Scientist: The binder covers a surface of helices, strands and loops on an MFS transporter from Methanobacteriaceae, where hydrophobic side chains mix with charged ones.

The target sequence is: MRRKKYEVTDFNTMIQIIDSSTTVRLGFNTDNIPYIVPLSFGYEVVDGTIILYVHSASEGHKVDLISKNSQIKVEFDNFIKYYSVGHNFTCSYNSLMAEGKIEAILDDDEKLKALNLLLNHCDFSKKIDSNAKCMKITNVYKITLSNLSCKVHD

The starting 84-residue minibinder is: MRRRDLSALDPDAEELKYILENGTLTSDVRSYKDEKDGSVLYGADVVYNDLDGNLVRPWLIIEVTSADPDDAKVTSIMFFPNWH

A model of the two together, with the target as the first chain:
Amino acid sequence: MRRKKYEVTDFNTMIQIIDSSTTVRLGFNTDNIPYIVPLSFGYEVVDGTIILYVHSASEGHKVDLISKNSQIKVEFDNFIKYYSVGHNFTCSYNSLMAEGKIEAILDDDEKLKALNLLLNHCDFSKKIDSNAKCMKITNVYKITLSNLSCKVHD
Amino acid sequence: MRRRDLSALDPDAEELKYILENGTLTSDVRSYKDEKDGSVLYGADVVYNDLDGNLVRPWLIIEVTSADPDDAKVTSIMFFPNWH
């Protein structure tokens, strides 16, 4: 792993970056041009492992990519500002990169939990209850993160 | 107008009408029929400008009472956030 002066290894800082982010960017492997999609998400931490939750309406290309290769790239970043110090032109930011394993959630109780975590992260006050039928029509995925790398530049 | 909660709400024909008049479907329509009561859910990605002028891209779910379009009534409208 290449070290840089902005590298951060603190787990709580990584969680703060995720928690303050509205959007996750997922990179899917293809035979040609990489496929990148920005999504709303929810998350939780289970025994020190970060799990993201996303949904997708489409059955087509993303579903095919997942079935062929469940390993994806995961990216978060938050830009703060540009500034100058002497002759240097730079910016404040934070970023988090990770590898992810993406898997479909098939169980309705697990979907319910995932969708409510997504709604909570998107700052919605209402929750889906166990009687809602939306779980029958919504494709929901979990992404288990690994190999995290984090940068913070003040 | 703030973006509405995507959890199940009482049917709001006004919001659905606005979306149908001002929005665009950006996915195929999925459907699920409840065999117990004959209701049908339809789901699709939609893009539209909300009343505050923000571009929003939710996963829209509509529940109707019947698959027969001559007899169907909307009973629920839900949105889930989606960001493309």
């Amino acid at each position: 792993m290449r070290r840089k002066k902005y590298e951060v290894t603190d787990f709580n800082t990584m969680i703060q970056i995720i928690d303050s982010s509205t959007t996750v960017r997922l990179g899917f492997n293809t035979d040609n041009i990489p496929y990148i999609v920005p999504l709303s998400f929810g998350y939780e931490v289970v025994d020190g492992t970060i799990i993201l939750y996303v949904h997708s309406a489409s059955e087509g290309h993303k579903v095919d990519l997942i079935s062929k290769n469940s390993q994806i790239k995961v990216e978060f970043d938050n830009f703060i500002k540009y500034y100058s110090v002497g002759h240097n032109f730079t910016c404040s930011y934070n970023s988090l990169m990770a590898e992810g394993k993406i898997e479909a959630i098939l169980d309705d109780d697990e979907k319910l939990k995932a969708l409510n975590l997504l709604l909570n992260h998107c700052d919605f006050s209402k929750k889906i209850d166990s009687n809602a039928k939306c779980m029958k029509i919504t494709n929901v995925y979990k992404i288990t993160l690994s190999n995290l790398s984090c940068k913070v530049h003040d | 107008m703030r973006r509405r909660d995507l959890s199940a709400l009482d049917p709001d024909a006004e919001e659905l009408k606005y979306i149908l008049e001002n929005g665009t479907l950006t996915s195929d329509v999925r459907s699920y029929k409840d065999e117990k009561d004959g209701s049908v859910l339809y789901g699709a990605d939609v893009v539209y400008n909300d009343l505050d002028g923000n571009l929003v891209r939710p996963w829209l779910i509509i529940e109707v009472t019947s698959a027969d379009p001559d007899d169907a009534k909307v009973t629920s409208i839900m949105f889930f956030p989606n960001w493309h």

Colleague: Every structure and binding outcome we discuss is computed, not measured.

Scientist: Binder strand residue R30 contacts target E59, I137 and N139, strand residue I61 meets target C134 and I137, and loop residue W83 covers target T23, P38 and L39. What's your verdict on R30S+I61W+W83I: help, hindrance or neither?

Colleague: A predicted hindrance. No reliable pose emerges, so contacts can't tell us which replacement is responsible. The starting design remains the current lead.

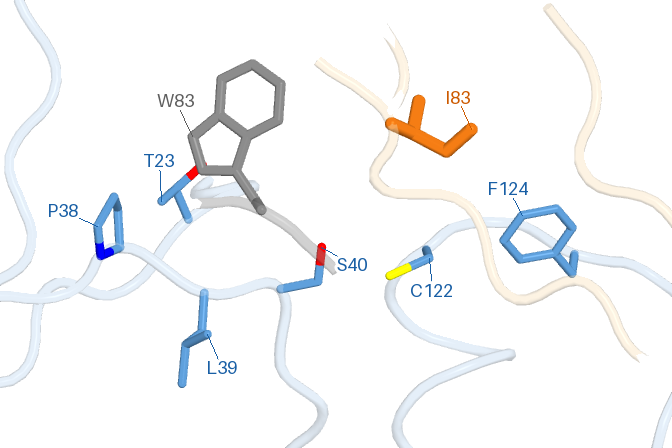
W83I overlaid on the earlier pose near target T23, P38 and L39, with the old side chain gray, the new orange and target residues blue. Here and below, any dashes link polar atoms that lie close in one sampled model; the text follows the consensus of the predictions, so the two can differ.

Scientist: Binder T75 and I77, on the fifth strand, have no steady target contact. If the current lead acquires T75L+I77W, which way does predicted binding move?

Colleague: Probably nowhere. Neither new residue engages the target, which may be why the added hydrophobic bulk earns nothing. Binder L9 also leaves target K126.

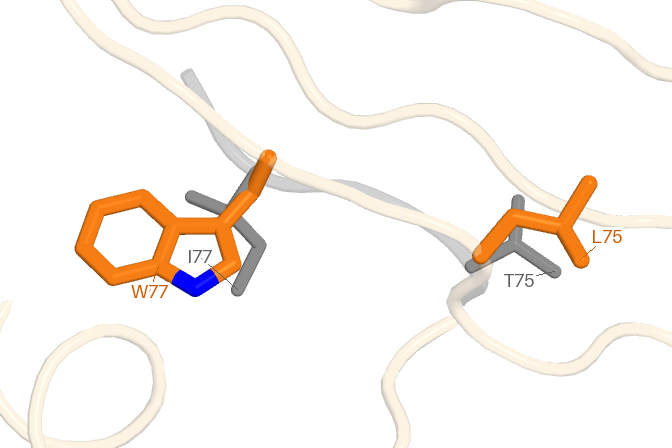
T75L+I77W, with no target residue close enough to draw.

Scientist: Binder L6, in the first helix, has no steady partner, while I61 rests against target C134 and I137. Would L6V+I61W be a gain or a loss?

Colleague: A predicted loss, with no dependable pose. Both mutants containing I61W fare worse, hinting that tryptophan is too bulky there, though neither isolates it.

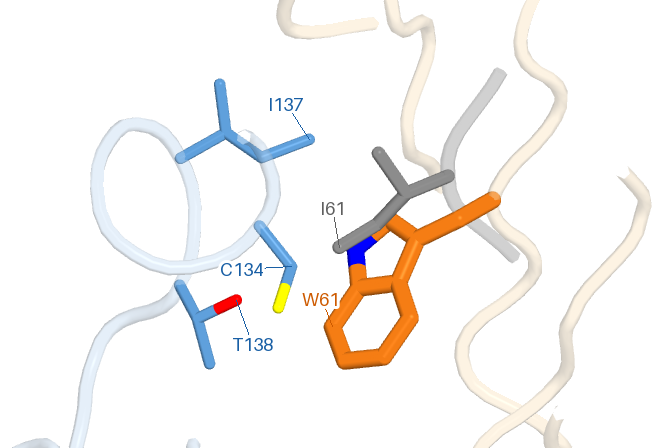
I61W beside target C134, I137 and T138.

Scientist: Binder D34, on the first strand, salt-bridges target K133. Loop residue P81 nestles among target S40, L118, C122 and F124, its backbone hydrogen-bonding to target H55. Is D34K+P81S stronger or weaker than the current lead?

Colleague: Far weaker in the prediction, and its placement is uncertain. Lysine could repel target K133, and serine could forfeit proline's snug packing, but their shares can't be separated.

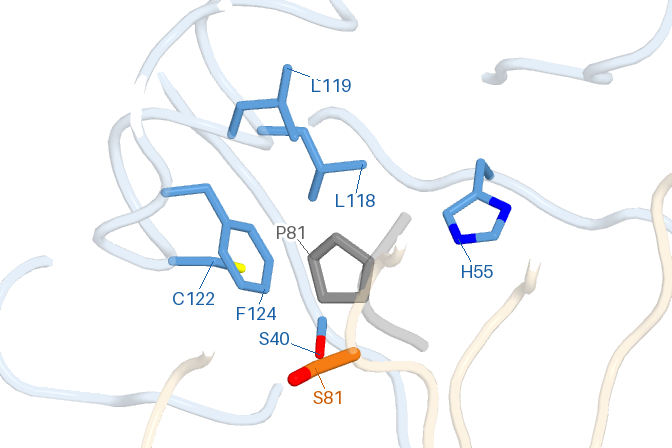
P81S among target S40, H55, L118, C122 and F124.

Scientist: Before I order T75L alone, at that strand position without a steady target partner, does it hurt binding?

Colleague: No, it's predicted to be essentially neutral. Leucine finds no partner either, probably because it sits too far away.

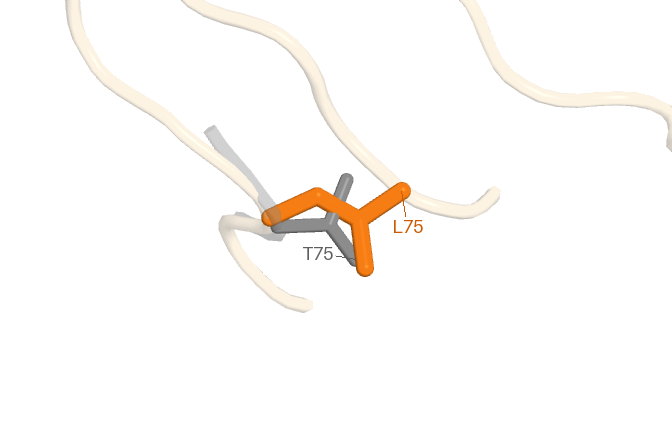
T75L, with no target residue within drawing range.

Scientist: Binder Y42, on the second strand, only grazes target I137. Does Y42L compromise binding?

Colleague: No, it's expected to match the current lead. Leucine grazes the same residue, so the ring seems dispensable. Elsewhere, binder R4 and L6 pick up target D123 and F124, while binder H84 loses its backbone hydrogen bond to target P38.

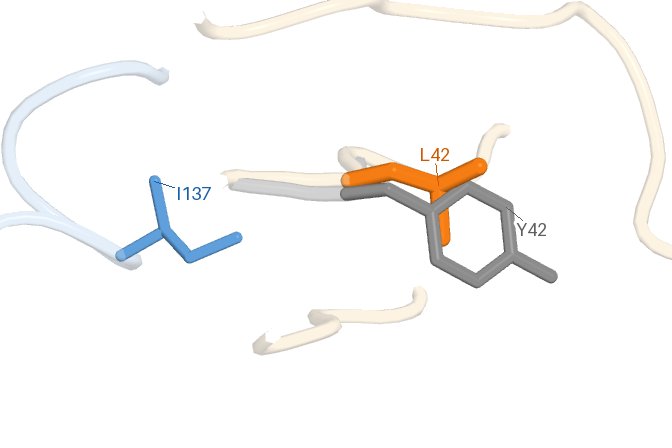
Y42L near target I137.

Scientist: Binder loop residue D37 salt-bridges target K133, and second-strand L41 lies against target K133 and I137. Is D37E+L41A a help, a hindrance or neither?

Colleague: A hindrance, as modelled. E37 keeps the bridge, but A41 loses target I137, and binder E63 trades its bridge to target K133 for other contacts there. Alanine may be too short, though it isn't tested alone.

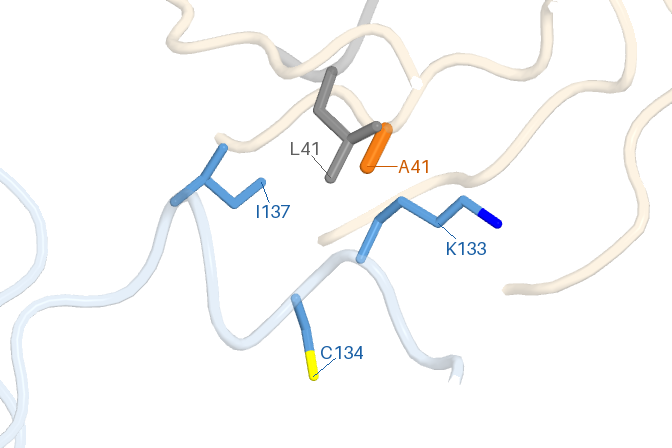
L41A with target K133, C134 and I137.

Scientist: The binder's terminal H84 hydrogen-bonds to target P38, backbone to backbone. Supposing we make H84R, where does binding go?

Colleague: Predicted binding stays flat. That bond disappears and arginine sits near the like-charged target K62. Both look unfavorable, so the contacts don't explain the tolerance.

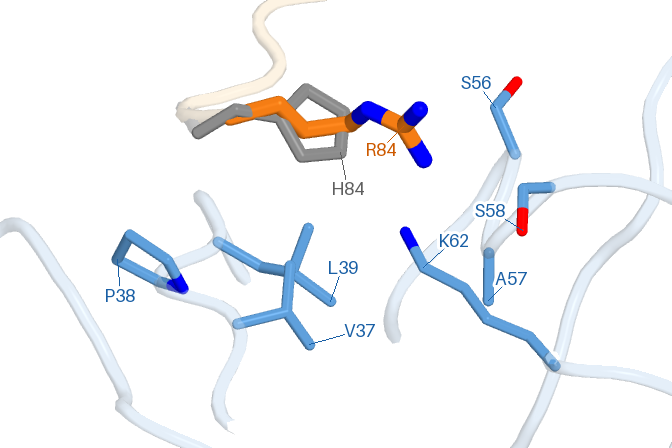
H84R near target P38 and K62.

Scientist: Binder helix residue R4 brushes target F124, and L41 contacts target K133 and I137. Is R4K+L41T a gain or a loss?

Colleague: Neither, by the prediction. K4 has no lasting contact, while T41 retains only target I137. Branched threonine keeps the contact alanine loses, suggesting that reaching this isoleucine matters more.

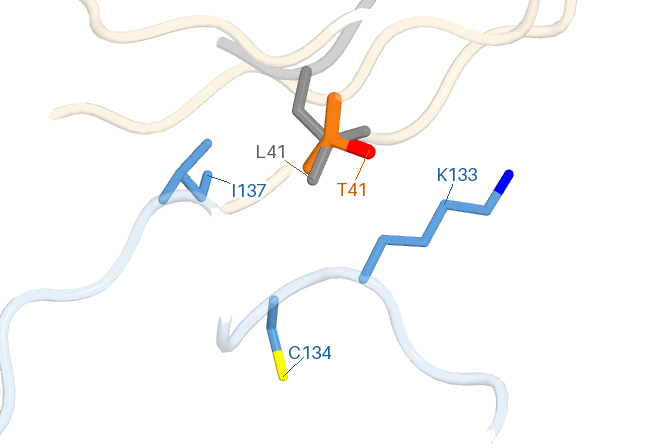
L41T beside target K133, C134 and I137.

Scientist: On the binder's second strand, S39 hydrogen-bonds to target K133 and G43 just reaches target I137. Does S39G+G43E bind more strongly or more weakly?

Colleague: Much more weakly, as computed, with no trustworthy pose. Glycine removes the hydroxyl, and glutamate may crowd a charge against hydrophobic surface. Either could contribute.

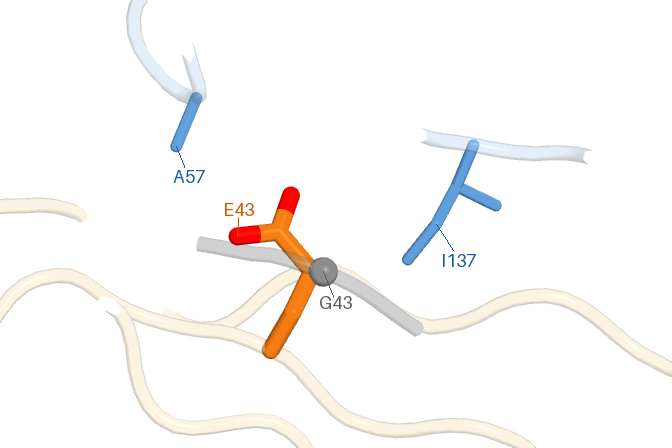
G43E near target A57 and I137.

Scientist: Binder D45, on the second strand, skims target A57, and fourth-strand E63 salt-bridges target K133. Before D45F+E63R goes on the order sheet, does binding suffer?

Colleague: No, the expected effect is about neutral, so the starting design still leads. F45 lies against target H55, S56 and A57, and R63 hydrogen-bonds to the backbone of target N131. The new packing may offset the loss of two bridges, from binder E63 and R30.

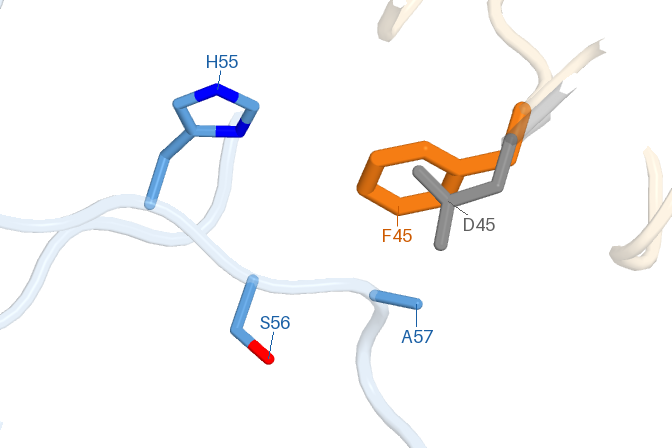
D45F with target H55, S56 and A57.

Scientist: On the binder's first strand, R30 salt-bridges target E59 and hydrogen-bonds to target I137 and N139, while Y32 contacts target K136 and I137. Binder I77 has no steady partner. Does R30K+Y32I+I77W compromise binding?

Colleague: No, it's a predicted improvement and becomes the current lead. K30 keeps the bridge and rests against target E59 and I137, I32 keeps tyrosine's partners, and W77 stays unengaged. Binder D37 loses its bridge. I77W's earlier neutrality alongside T75L points toward the first-strand pair, but the contacts offer no clear explanation.

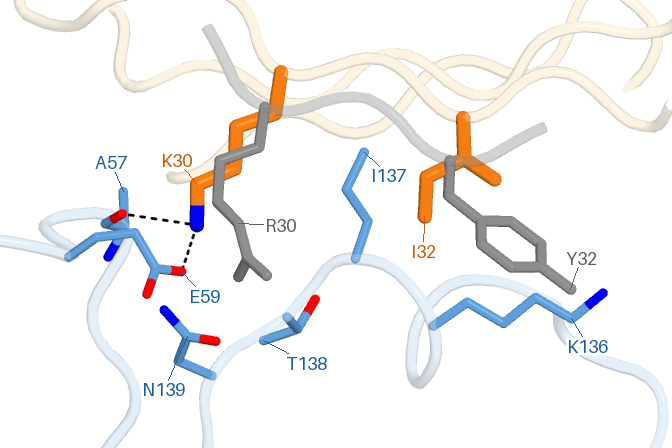
R30K+Y32I near target E59, K136, I137 and N139.

Scientist: Binder I61 meets target C134 and I137, and fifth-strand F79 leans on target F124. What's your verdict on I61V+F79V?

Colleague: A help, as predicted, and both carry forward. V61 keeps both partners, while V79 only skims target L119 and F124. Binder D37 and S39 gain polar contacts with target K133. Smaller side chains may let the sheet settle better, but neither replacement earns individual credit.

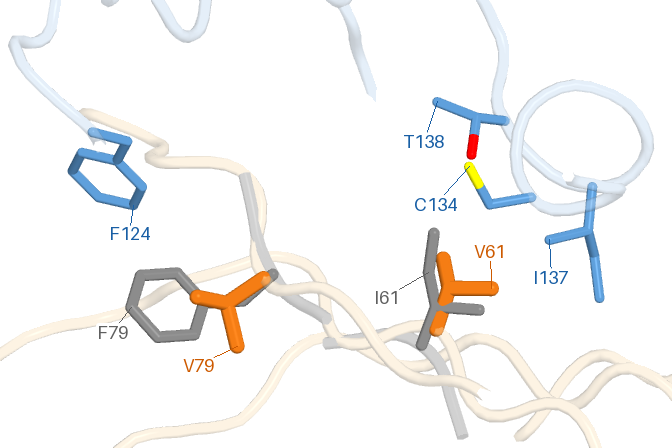
I61V+F79V with target F124, C134 and I137.

Scientist: Binder K30 now contacts target S58 and I137, hydrogen-bonding to the latter's backbone. Fifth-strand F80 sits among target H55, L115, L119, I128 and C134. If the current lead takes K30P+F80V, which way does binding move?

Colleague: Downward, the prediction suggests, so neither stays. P30 hardly reaches target I137, V80 keeps only target H55, and three polar links to target K133 vanish. Valine probably underfills the pocket, and proline may distort the strand.

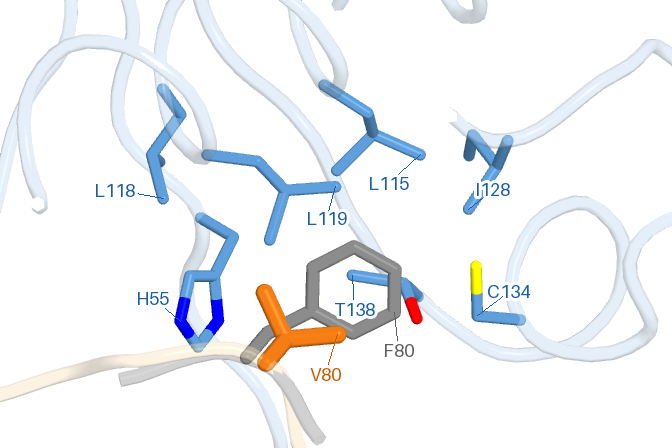
F80V amid target H55, L115, L119, I128 and C134.

Scientist: Binder M78, on the fifth strand, currently touches target K126. Would M78I bring a gain or a loss?

Colleague: A computed gain, and it joins the current lead. Isoleucine contacts target I128 and C134 instead. Its branched shape suits a strand and plausibly fits this hydrophobic patch better. The backbone of binder N82 also gains a hydrogen bond to target S40, while binder K30 loses its own to target I137.

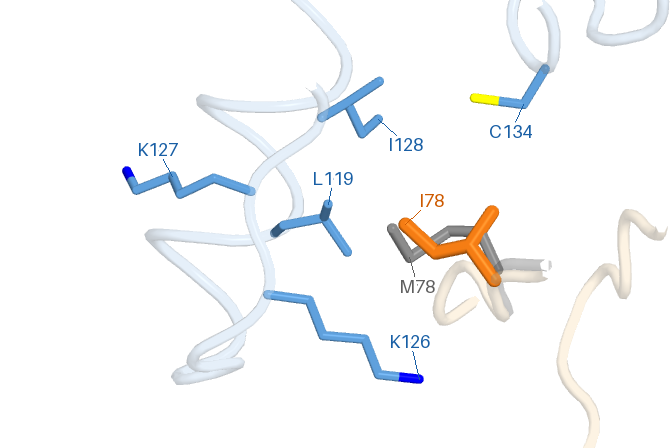
M78I beside target K126, I128 and C134.

Scientist: Binder T75 still lacks a steady contact, and loop residue W83 now rests on target V37. Is T75L+W83A stronger or weaker than the current lead?

Colleague: Stronger, as modelled, and both are kept. L75 remains unengaged, while A83 tucks against target T23, P38 and L39, its backbone hydrogen-bonding to target S40 in place of binder N82's. A small residue may let the tail lie closer. T75L alone is neutral in the starting design, making W83A the likelier contributor.

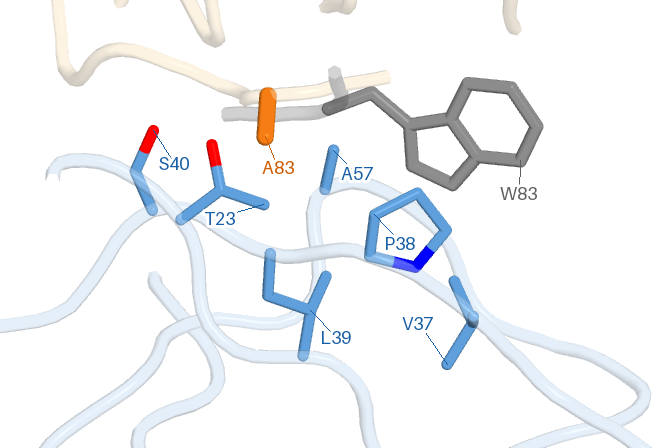
W83A near target T23, V37, P38, L39 and S40.

Scientist: Which design is best overall?

Colleague: The one carrying R30K+Y32I+I61V+T75L+I77W+M78I+F79V+W83A, predicted to bind far better than the start, with a confidently modelled interface.

Its sequence is: MRRRDLSALDPDAEELKYILENGTLTSDVKSIKDEKDGSVLYGADVVYNDLDGNLVRPWLVIEVTSADPDDAKVLSWIVFPNAH

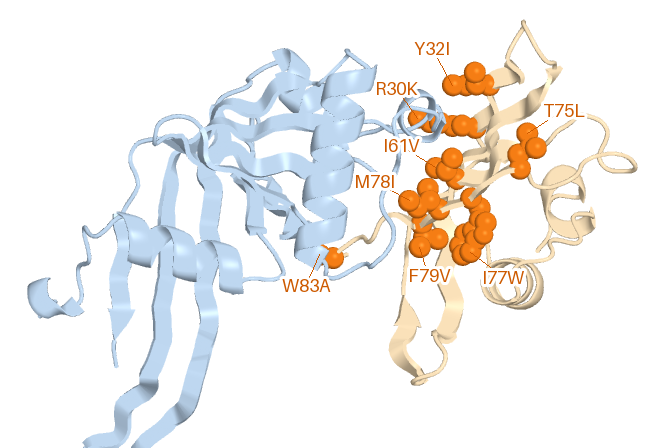
The final complex, with the target pale blue, the binder pale orange and side chains differing from the start as orange spheres.

Scientist: So what does this target want from a binder?

Colleague: The predictions favor a hydrophobic sheet face with two aromatic anchors: binder F80 in the pocket by target L115 and L119, and binder W59, never varied here, against target H55, A57, I137 and T138. Around them, moderately sized binder I32, L41, V61 and I78 cover target I128, C134 and I137.

They also favor complementary polar groups, with binder D34, D37, E63 and S39 surrounding target K133, and binder K30 facing target E59, although not every bridge appears essential. In the binder's tail, they favor compact P81 and A83, whose backbones bond to target H55 and S40.

The warnings all come from combined replacements, so they are tentative. On the binder, avoid tryptophan at 61, alanine at 41, proline at 30 with valine at 80, lysine at 34 with serine at 81, and glycine at 39 with glutamate at 43.